Substitutions in a minibinder against an Acinetobacter DUF1566 protein

The target is a DUF1566 domain-containing protein from an unclassified Acinetobacter, possibly a single domain of it.

Target sequence: MKKIALIICCYFVSSSHTIYAQTCKTGAIKSTPDTNFEIIGDGSEVKDKITGLIWQRCFAGQIWNGSECIGEANQFQWLDALKETRKLGKGYRLPNAKEAMSIIEHSCIYPAFNTKIFMDGKWTQDIQLTRSIWTSTPNGEKHIYTVWSGWGKLTSTQRTTLNGVRAVRGGW

Starting binder sequence: NEEAERLAREAKEALEKLEEFEKEGNIDAADEMEELFSPKAIDQLGRDYPEAFERYLKHRAESMERQ

Here is the predicted structure of the unmutated complex.
Amino acid sequence: MKKIALIICCYFVSSSHTIYAQTCKTGAIKSTPDTNFEIIGDGSEVKDKITGLIWQRCFAGQIWNGSECIGEANQFQWLDALKETRKLGKGYRLPNAKEAMSIIEHSCIYPAFNTKIFMDGKWTQDIQLTRSIWTSTPNGEKHIYTVWSGWGKLTSTQRTTLNGVRAVRGGW
Amino acid sequence: NEEAERLAREAKEALEKLEEFEKEGNIDAADEMEELFSPKAIDQLGRDYPEAFERYLKHRAESMERQ
């Protein structure tokens, strides 16, 4: 009697990634309603009509495919974040802390962004990938202000930590 | 690595504190958590204790409704 033992590959499902639906206050007046924004160009940029700022819709490292942001967002130490925004050309830069907070949707968490406009997809809903976003505003000698995309709160961290980038242009 | 170990400890502390607030009936549990723990620690709570993180999100949503 021959038993052919098939080696069954025991695949353990890694569930280290948890995706949470955005949570918003029911009936709240949005701080960033869709109507504040004008989609421009090939759809990868948005003008905030309230501030006059023009934003990348994707995090740095993602690719605009014509309808959504695809791929994974990159993370950078602060000096590399500054360099990354300059590679975009067109006058793109890191937002300062005030500008970064101006696109926060205060009625929502996880993420605290208007997700129809800033189409981060699962990147901002996956707890493993929800990250703080760099600003250009120093907090003392060694720290820089960041925005934690989960709550939409201003925090700060050392320049050597890894955080995401949403580039902005225009304004003053 | 040392940051991973620190975050794991902070996540466990966050879990214990959340449970404490819930036993006390503290309706401001999410606000208290955010005062005690960094964003990175609360993210780590979600990675290590996803069911507790869902309760934290519920507390946060309820707090938002009261404001």
């Amino acid at each position: 009697m021959k038993k052919i033992a098939l080696i069954i590959c025991c695949y353990f499902v890694s569930s280290s990634h948890t995706i949470y639906a955005q949570t918003c206050k029911t009936g709240a007046i949005k701080s960033t309603p869709d109507t504040n924004f004008e989609i421009i160009g090939d759809g990868s940029e948005v003008k905030d009509k309230i501030t006059g700022l023009i934003w990348q819709r994707c995090f740095a490292g993602q690719i605009w495919n014509g309808s959504e942001c695809i791929g994974e967002a990159n993370q950078f130490q602060w000096l590399d974040a500054l360099k990354e925004t300059r590679k975009l050309g067109k006058g793109y830069r890191l937002p300062n802390a005030k500008e970064a907070m101006s696109i926060i949707e205060h009625s929502c968490i996880y993420p605290a962004f208007n997700t129809k406009i800033f189409m981060d997809g699962k990147w901002t809903q996956d707890i493993q990938l929800t990250r703080s976003i760099w600003t250009s505003t120093p907090n003392g000698e060694k720290h820089i202000y960041t925005v934690w995309s989960g709550w939409g709160k201003l925090t700060s961290t050392q320049r050597t930590t890894l955080n995401g980038v949403r580039a902005v242009r225009g304004g003053w | 690595n040392e940051e991973a170990e620190r975050l794991a400890r902070e996540a466990k502390e966050a879990l214990e504190k959340l449970e404490e607030f819930e036993k006390e009936g503290n309706i401001d549990a999410a606000d208290e958590m955010e005062e005690l723990f960094s964003p990175k620690a609360i993210d780590q709570l979600g990675r290590d204790y996803p069911e507790a993180f869902e309760r934290y999100l519920k507390h946060r949503a309820e707090s938002m409704e009261r404001q």

All complexes here are modeled, and every binding outcome is a prediction drawn from them rather than a measurement.

The first variant is D43N+A61S. In the starting binder, which serves as the reference, Asp43 hydrogen-bonds to the target's Tyr110 and rests against Ile127, while Ala61 grazes Thr23. Predicted affinity goes down. The variant cannot be placed reliably on the target, so its contacts are unknown and neither substitution can be singled out.

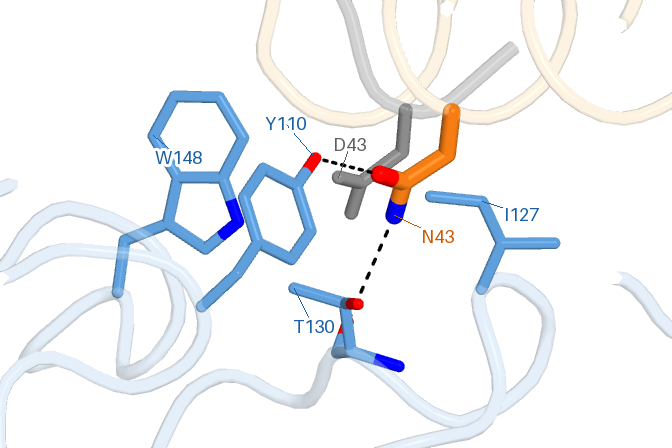
D43N near target Tyr110, Ile127, Thr130 and Trp148, with the old side chain gray, the new one orange and target residues blue. Here and below, any dashes link polar atoms that lie close in one sampled model; the text follows the consensus of the predictions, so the two can differ.

F53Y+E54P alters neighbors in the binder's fourth helix. Phe53 lies against the target's Tyr20, Tyr110 and Ile127, and Glu54 also touches Tyr20. With these substitutions, recognition of the target is predicted to deteriorate. No dependable pose emerges. Proline may disturb the helix, or the added hydroxyl may fit poorly among nonpolar surfaces.

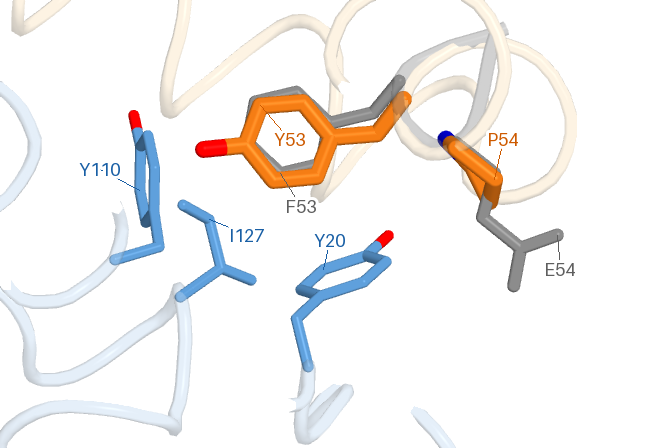
F53Y+E54P, overlaid on the reference pose, with target Tyr20, Tyr110 and Ile127.

P39V+L57M replaces Pro39, which sits against the target's Trp148, and Leu57, which meets Tyr20 and Tyr110. This variant probably binds worse, according to the model, and its position is uncertain. Both replacements are nonpolar, so shape may matter at one or both sites.

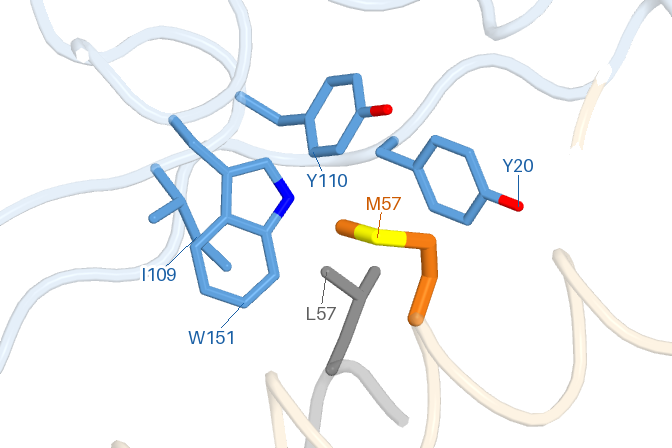
L57M with target Tyr20, Ile109, Tyr110 and Trp151.

In R47M+E65D, the outgoing Arg47 hydrogen-bonds to the backbone of target Ile127 and touches Gln128. Glu65 lies along the target's Lys25 and Thr26, hydrogen-bonding to both the side chain and backbone of Thr26. Computed affinity falls, and the binding mode is unresolved. Methionine cannot donate arginine's hydrogen bonds and aspartate has less reach than glutamate, so either could be responsible.

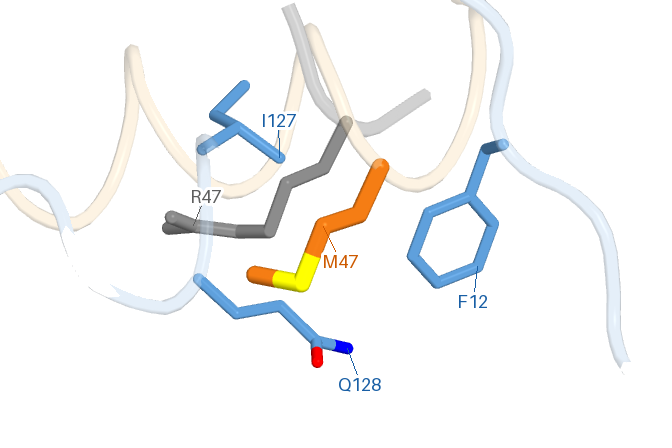
R47M with target Phe12, Ile127 and Gln128.

F53Y+A61L adds a hydroxyl to the ring that contacts target Tyr20, Tyr110 and Ile127, and enlarges the alanine that skims Thr23. If both are made, recognition is expected to worsen. Again there is no trustworthy pose. Tyr53 has now appeared in two poorer variants, which casts suspicion on it, although its partner could explain each result.

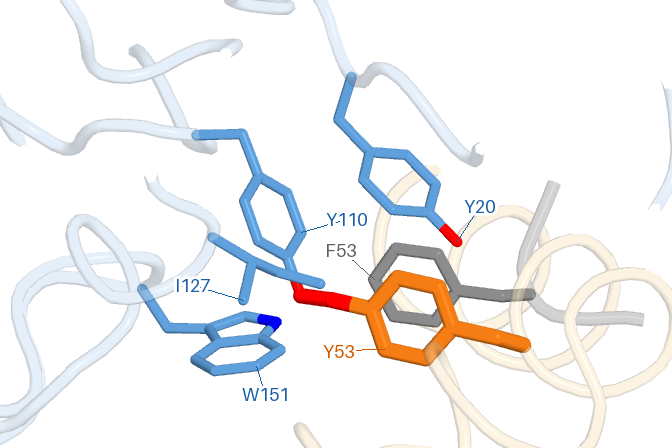
F53Y with target Tyr20, Tyr110, Ile127 and Trp151.

E54K+Y56M reverses the charge of Glu54, beside target Tyr20, and replaces Tyr56, which both touches and hydrogen-bonds to target Trp151. The model indicates that this variant probably binds better, and it becomes the reference. Lys54 still meets Tyr20, and Met56 touches Trp151 without the hydrogen bond. The binder's Leu57 and Arg60 now also reach Trp151, and its Glu34 reaches Trp148. Fuller burial of these tryptophans may outweigh the lost bond.

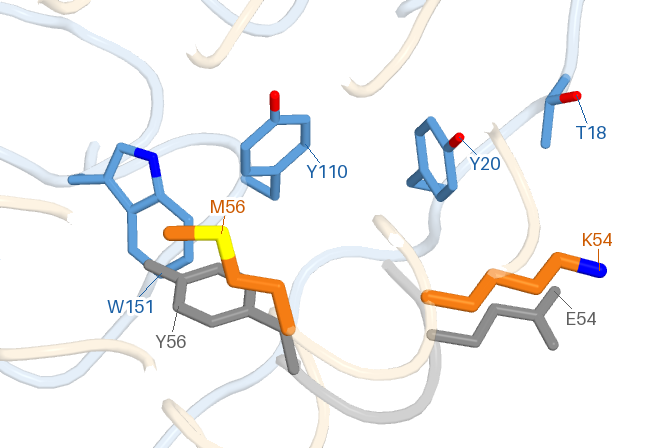
E54K+Y56M with target Thr18, Tyr20, Tyr110 and Trp151.

I42K+P50F changes Ile42, which in this reference leans on the target's Trp148, and Pro50, which only brushes Thr18 and Tyr20. Predicted affinity drops sharply, and no reliable complex is obtained. Burying a charge beside tryptophan could be costly, as could fitting a large ring in place of proline.

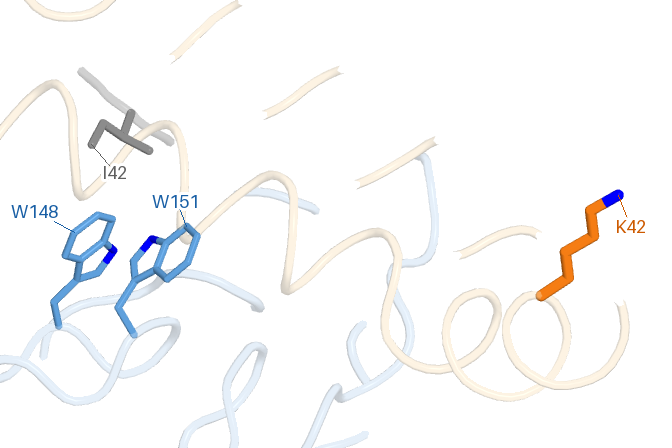
I42K, overlaid on the reference pose, with target Trp148 and Trp151.

The next variant is D43N+R60K. Asp43 now contacts and hydrogen-bonds to the target's Thr130, while Arg60 lies against Ile109 and Trp151, close to the like charge of Lys153. With this pair, recognition is predicted to improve, and both substitutions enter the reference. Asn43 hydrogen-bonds to Tyr110 as well as Thr130. Lys60 keeps the nonpolar contacts and, though still positive, no longer crowds Lys153. Either change could account for the gain, which comes despite binder Met64 losing touch with target Cys108.

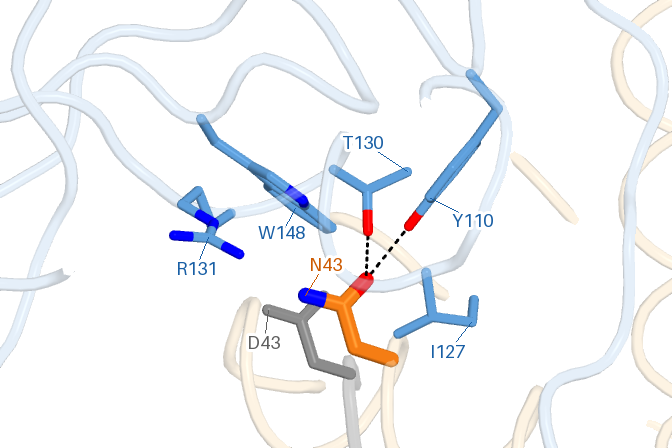
D43N with target Tyr110, Ile127, Thr130, Arg131 and Trp148.

E65A shortens the glutamate that rests along target Lys25 and Thr26 and hydrogen-bonds to Thr26. The modeled variant probably binds worse. Ala65 makes only glancing contact with Lys25. Since this is a lone substitution, it suggests that the glutamate's reach and hydrogen bonds help secure the binder's C-terminal end.

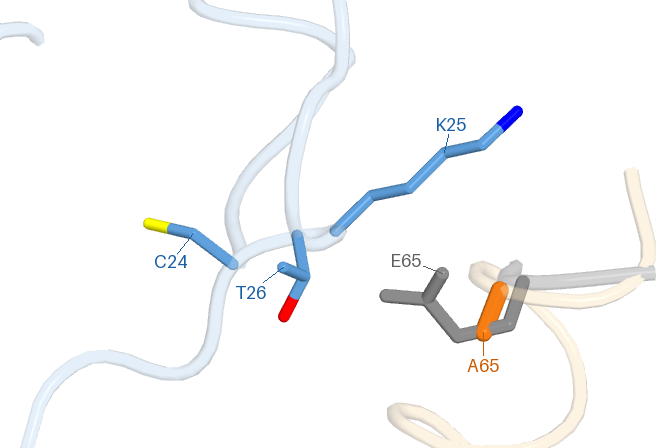
E65A with target Cys24, Lys25 and Thr26.

F53I exchanges the ring lying against target Tyr20 and Tyr110 for a branched aliphatic group. Computed affinity falls steeply. Ile53 keeps Tyr20 but loses Tyr110, and binder Glu65 slips from its packing against target Thr26. New contacts from binder Glu34 to Lys153 and Met64 to Cys108 do not compensate. A flat ring spanning both tyrosines seems to be needed, beyond simple hydrophobicity.

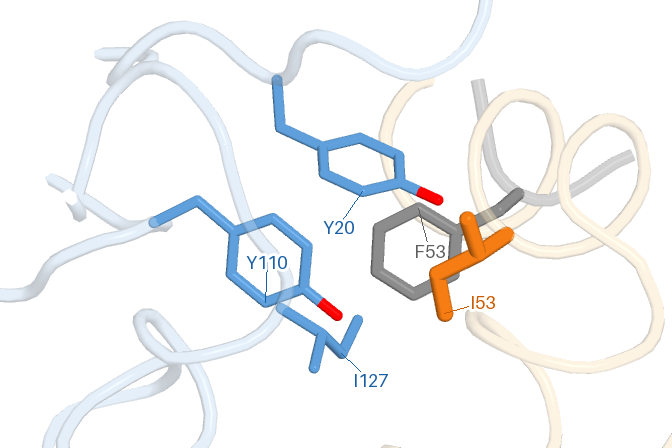
F53I with target Tyr20, Tyr110 and Ile127.

K40R changes a lysine in the binder's third helix that has no lasting contact with the target. Should it be made, recognition is predicted to improve, and Arg40 is carried forward. The arginine makes no persistent contact in this model either, so the contacts do not explain the gain.

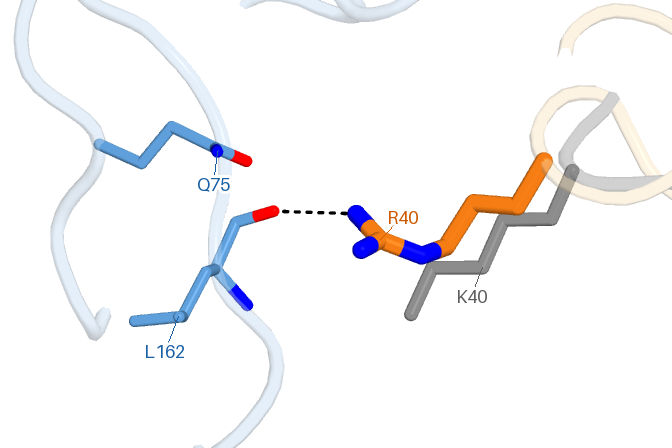
K40R with target Gln75 and Leu162.

E35S+P39T replaces Glu35, at the fringe of target Lys153, and Pro39, against Trp148. This variant is predicted to bind much worse. The new residues keep similar contacts, but binder Asn43 loses its hydrogen bond to Tyr110, and Met64 moves from the target's Cys24 and Lys25 to Cys108 and Ile109. Binder Glu34 gains a backbone hydrogen bond with Lys153. These scattered changes suggest a shifted binder, perhaps because proline helps set the start of the third helix, though the loss of Glu35 may also contribute.

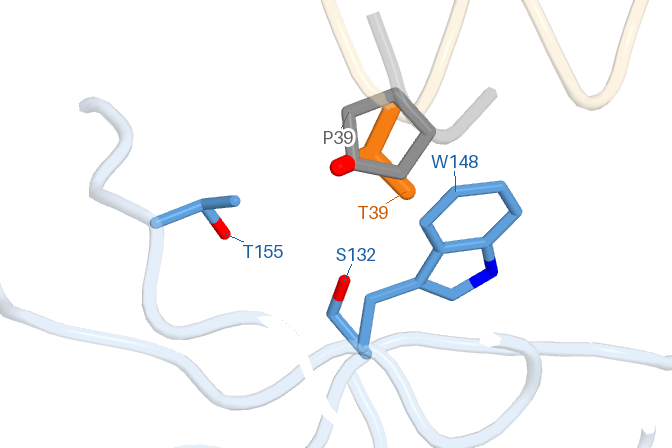
P39T with target Ser132, Trp148 and Thr155.

In N43D+E65A, the reference Asn43 hydrogen-bonds to target Tyr110 and to the backbone of Leu129, which it also touches, while Glu65 holds Thr26. Predicted affinity declines. Asp43 bonds to Tyr110 and Trp148 but gives up Leu129, Ala65 has no stable partner, and binder Pro39 gains Thr155. E65A was unfavorable alone and may suffice to explain this result.

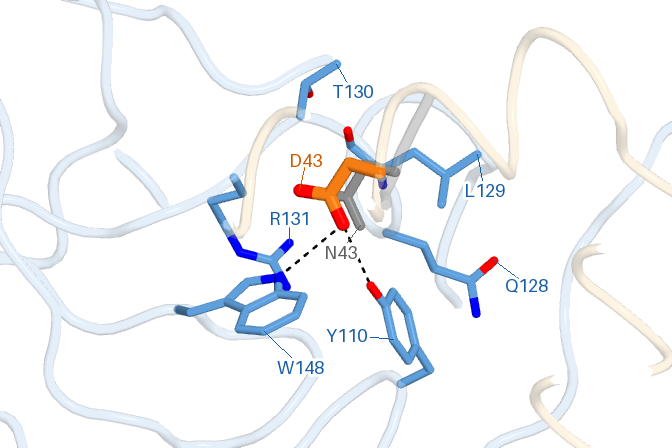
N43D with target Tyr110, Gln128, Leu129, Thr130, Arg131 and Trp148.

N43D+R47K changes the same asparagine together with Arg47, which here forms a salt bridge with target Asp126 and lies against Leu129. Recognition is expected to deteriorate with these substitutions. Asp43 keeps the Tyr110 hydrogen bond, and both new residues touch Ile127, but the salt bridge and Leu129 contacts disappear. Farther away, binder Met64 gains Lys25 and Ser107 while Glu65 packs less against Thr26. A looser hold on the target segment around Asp126 is a plausible cause.

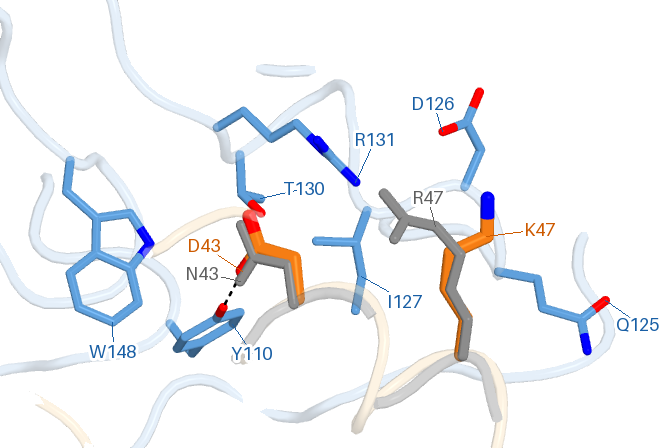
N43D+R47K with target Tyr110, Gln125, Asp126, Ile127, Thr130, Arg131 and Trp148.

R47K alone tests the arginine that pairs with target Asp126 and touches Leu129. By prediction, the variant binds far worse. Lys47 merely brushes Asp126 and Ile127, although binder Met64 gains Cys108 and Ile109. In this setting, the shorter side chain apparently cannot replace the guanidinium group's interactions. The loss exceeds that of the previous variant, so Asp43 seems to have softened it there.

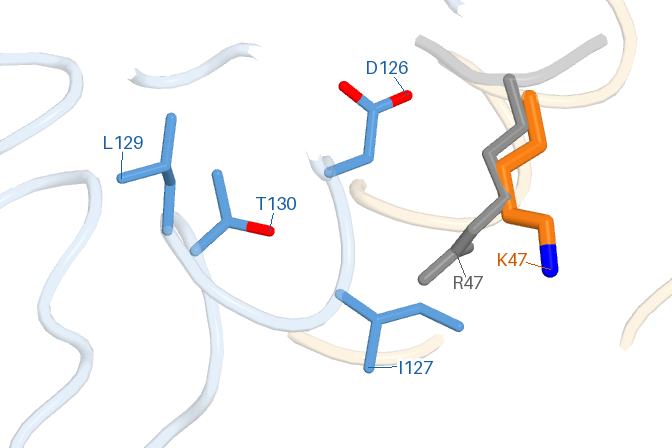
R47K with target Asp126, Ile127, Leu129 and Thr130.

K54E+M56F restores glutamate where Lys54 touches target Tyr20, and introduces a ring where Met56 touches Trp151. Computed affinity rises, making this the reference. Both new residues keep those partners. Binder Ile42 moves from Trp148 to Trp151, Pro39 gains Thr155, Glu34 trades packing against Lys153 for a backbone hydrogen bond, and Gly46 loses its bond to Tyr20. Phenylalanine may suit the tryptophan's flat surface, but its effect cannot be separated from the charge reversal.

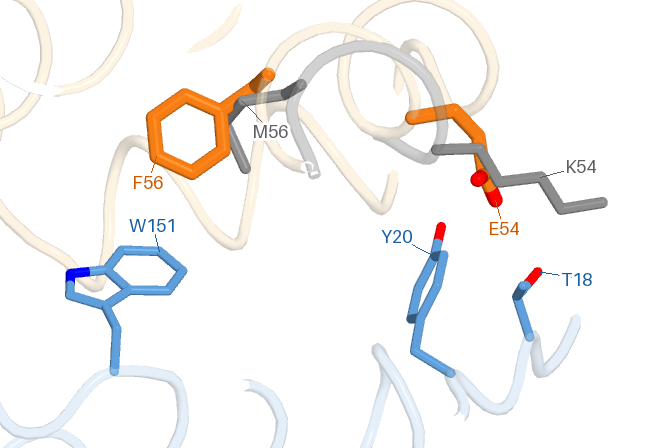
K54E+M56F with target Thr18, Tyr20 and Trp151.

A41S+R47K changes Ala41, which has no regular target partner, and Arg47, which now hydrogen-bonds to the backbone of target Ile127 and Gln128 and rests against Gln128. With both, recognition is predicted to deteriorate greatly. Ser41 stays out of contact, and Lys47 only grazes Asp126. Binder Asn43 loses its hydrogen bonds to Tyr110 and Ile127, and Lys60 leaves Trp151. The pattern resembles that of R47K alone, though Ser41 may add to the loss.

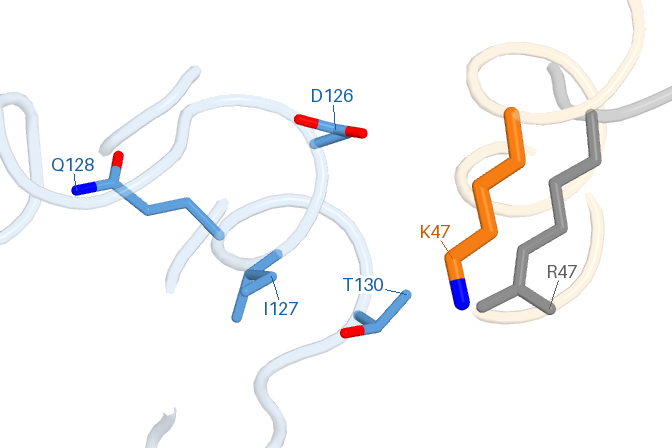
R47K with target Asp126, Ile127, Gln128 and Thr130.

I42E puts a carboxylate in place of the isoleucine lying against target Trp151. The model suggests much weaker binding and gives no settled pose. With the earlier Lys42 variant, this points to a site that tolerates neither charge, probably because a charged group must shed water to sit beside the tryptophans.

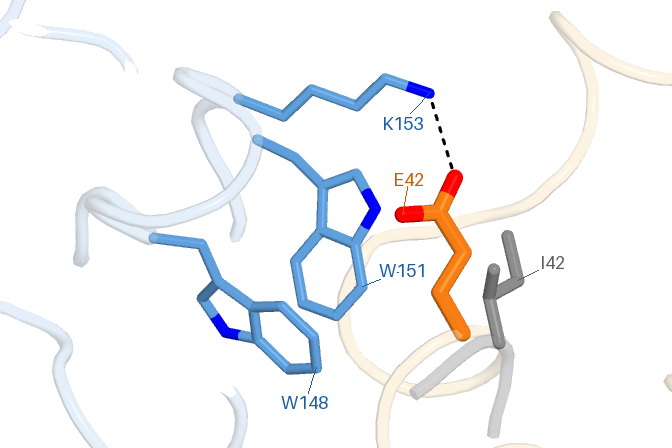
I42E with target Trp148, Trp151 and Lys153.

R47K+A61S replaces the arginine bonded to the backbone of target Ile127 and Gln128, along with the alanine that skims Thr23. Predicted affinity goes up, and both substitutions are kept. Lys47 lies against Ile127 and Gln128, while Ser61 lightly touches Thr23 and Ile109. Binder Glu35 gains a salt bridge with Lys153 and Glu54 a hydrogen bond to Tyr20, although Asn43 loses its bond to Tyr110. Both substitutions appeared earlier in poorer variants, so the gain probably depends on the combination and its background, perhaps through a small adjustment of the whole interface.

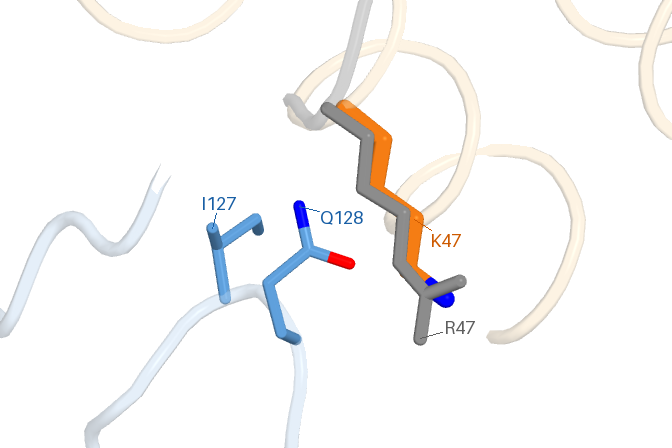
R47K with target Ile127 and Gln128.

This variant is the best overall. It differs from the start by K40R+D43N+R47K+Y56F+R60K+A61S and is predicted to bind far better, with a confidently modeled interface.

Final binder sequence: NEEAERLAREAKEALEKLEEFEKEGNIDAADEMEELFSPRAINQLGKDYPEAFERFLKHKSESMERQ

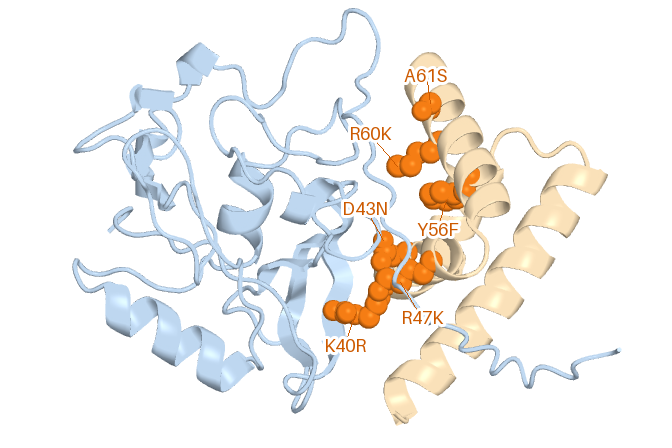
The final complex, with the target pale blue, the binder pale orange and side chains that differ from the start as orange spheres.

The predictions favor a binder that covers the target's aromatic residues with well-fitted nonpolar side chains. Phe53 is central, touching target Tyr20, Tyr110, Ile127 and Trp151, with Leu57 beside it on the tyrosines. Binder Ile42, Phe56 and the stem of Lys60 surround Trp151, while Pro39 meets Trp148, Lys153 and Thr155, and Met64 covers Cys108 and Ile109.

Around this core, the models favor polar groups with enough reach to find a partner. Binder Glu65 hydrogen-bonds to target Thr26, Glu54 to Tyr20, Asn43 to the backbone of Ile127 and Arg40 to Asn163, while Glu35 pairs with Lys153. Position 47 does best with a long, positive side chain near target Ile127 and Gln128, and lysine there improves on arginine only in the variant that also carries Ser61.

The clearest things to avoid are a charge at binder position 42, loss of the ring at 53 and truncation of Glu65. Tyrosine at 53, proline at 54 and replacements for Pro39 are also disfavored, though that evidence comes only from paired substitutions.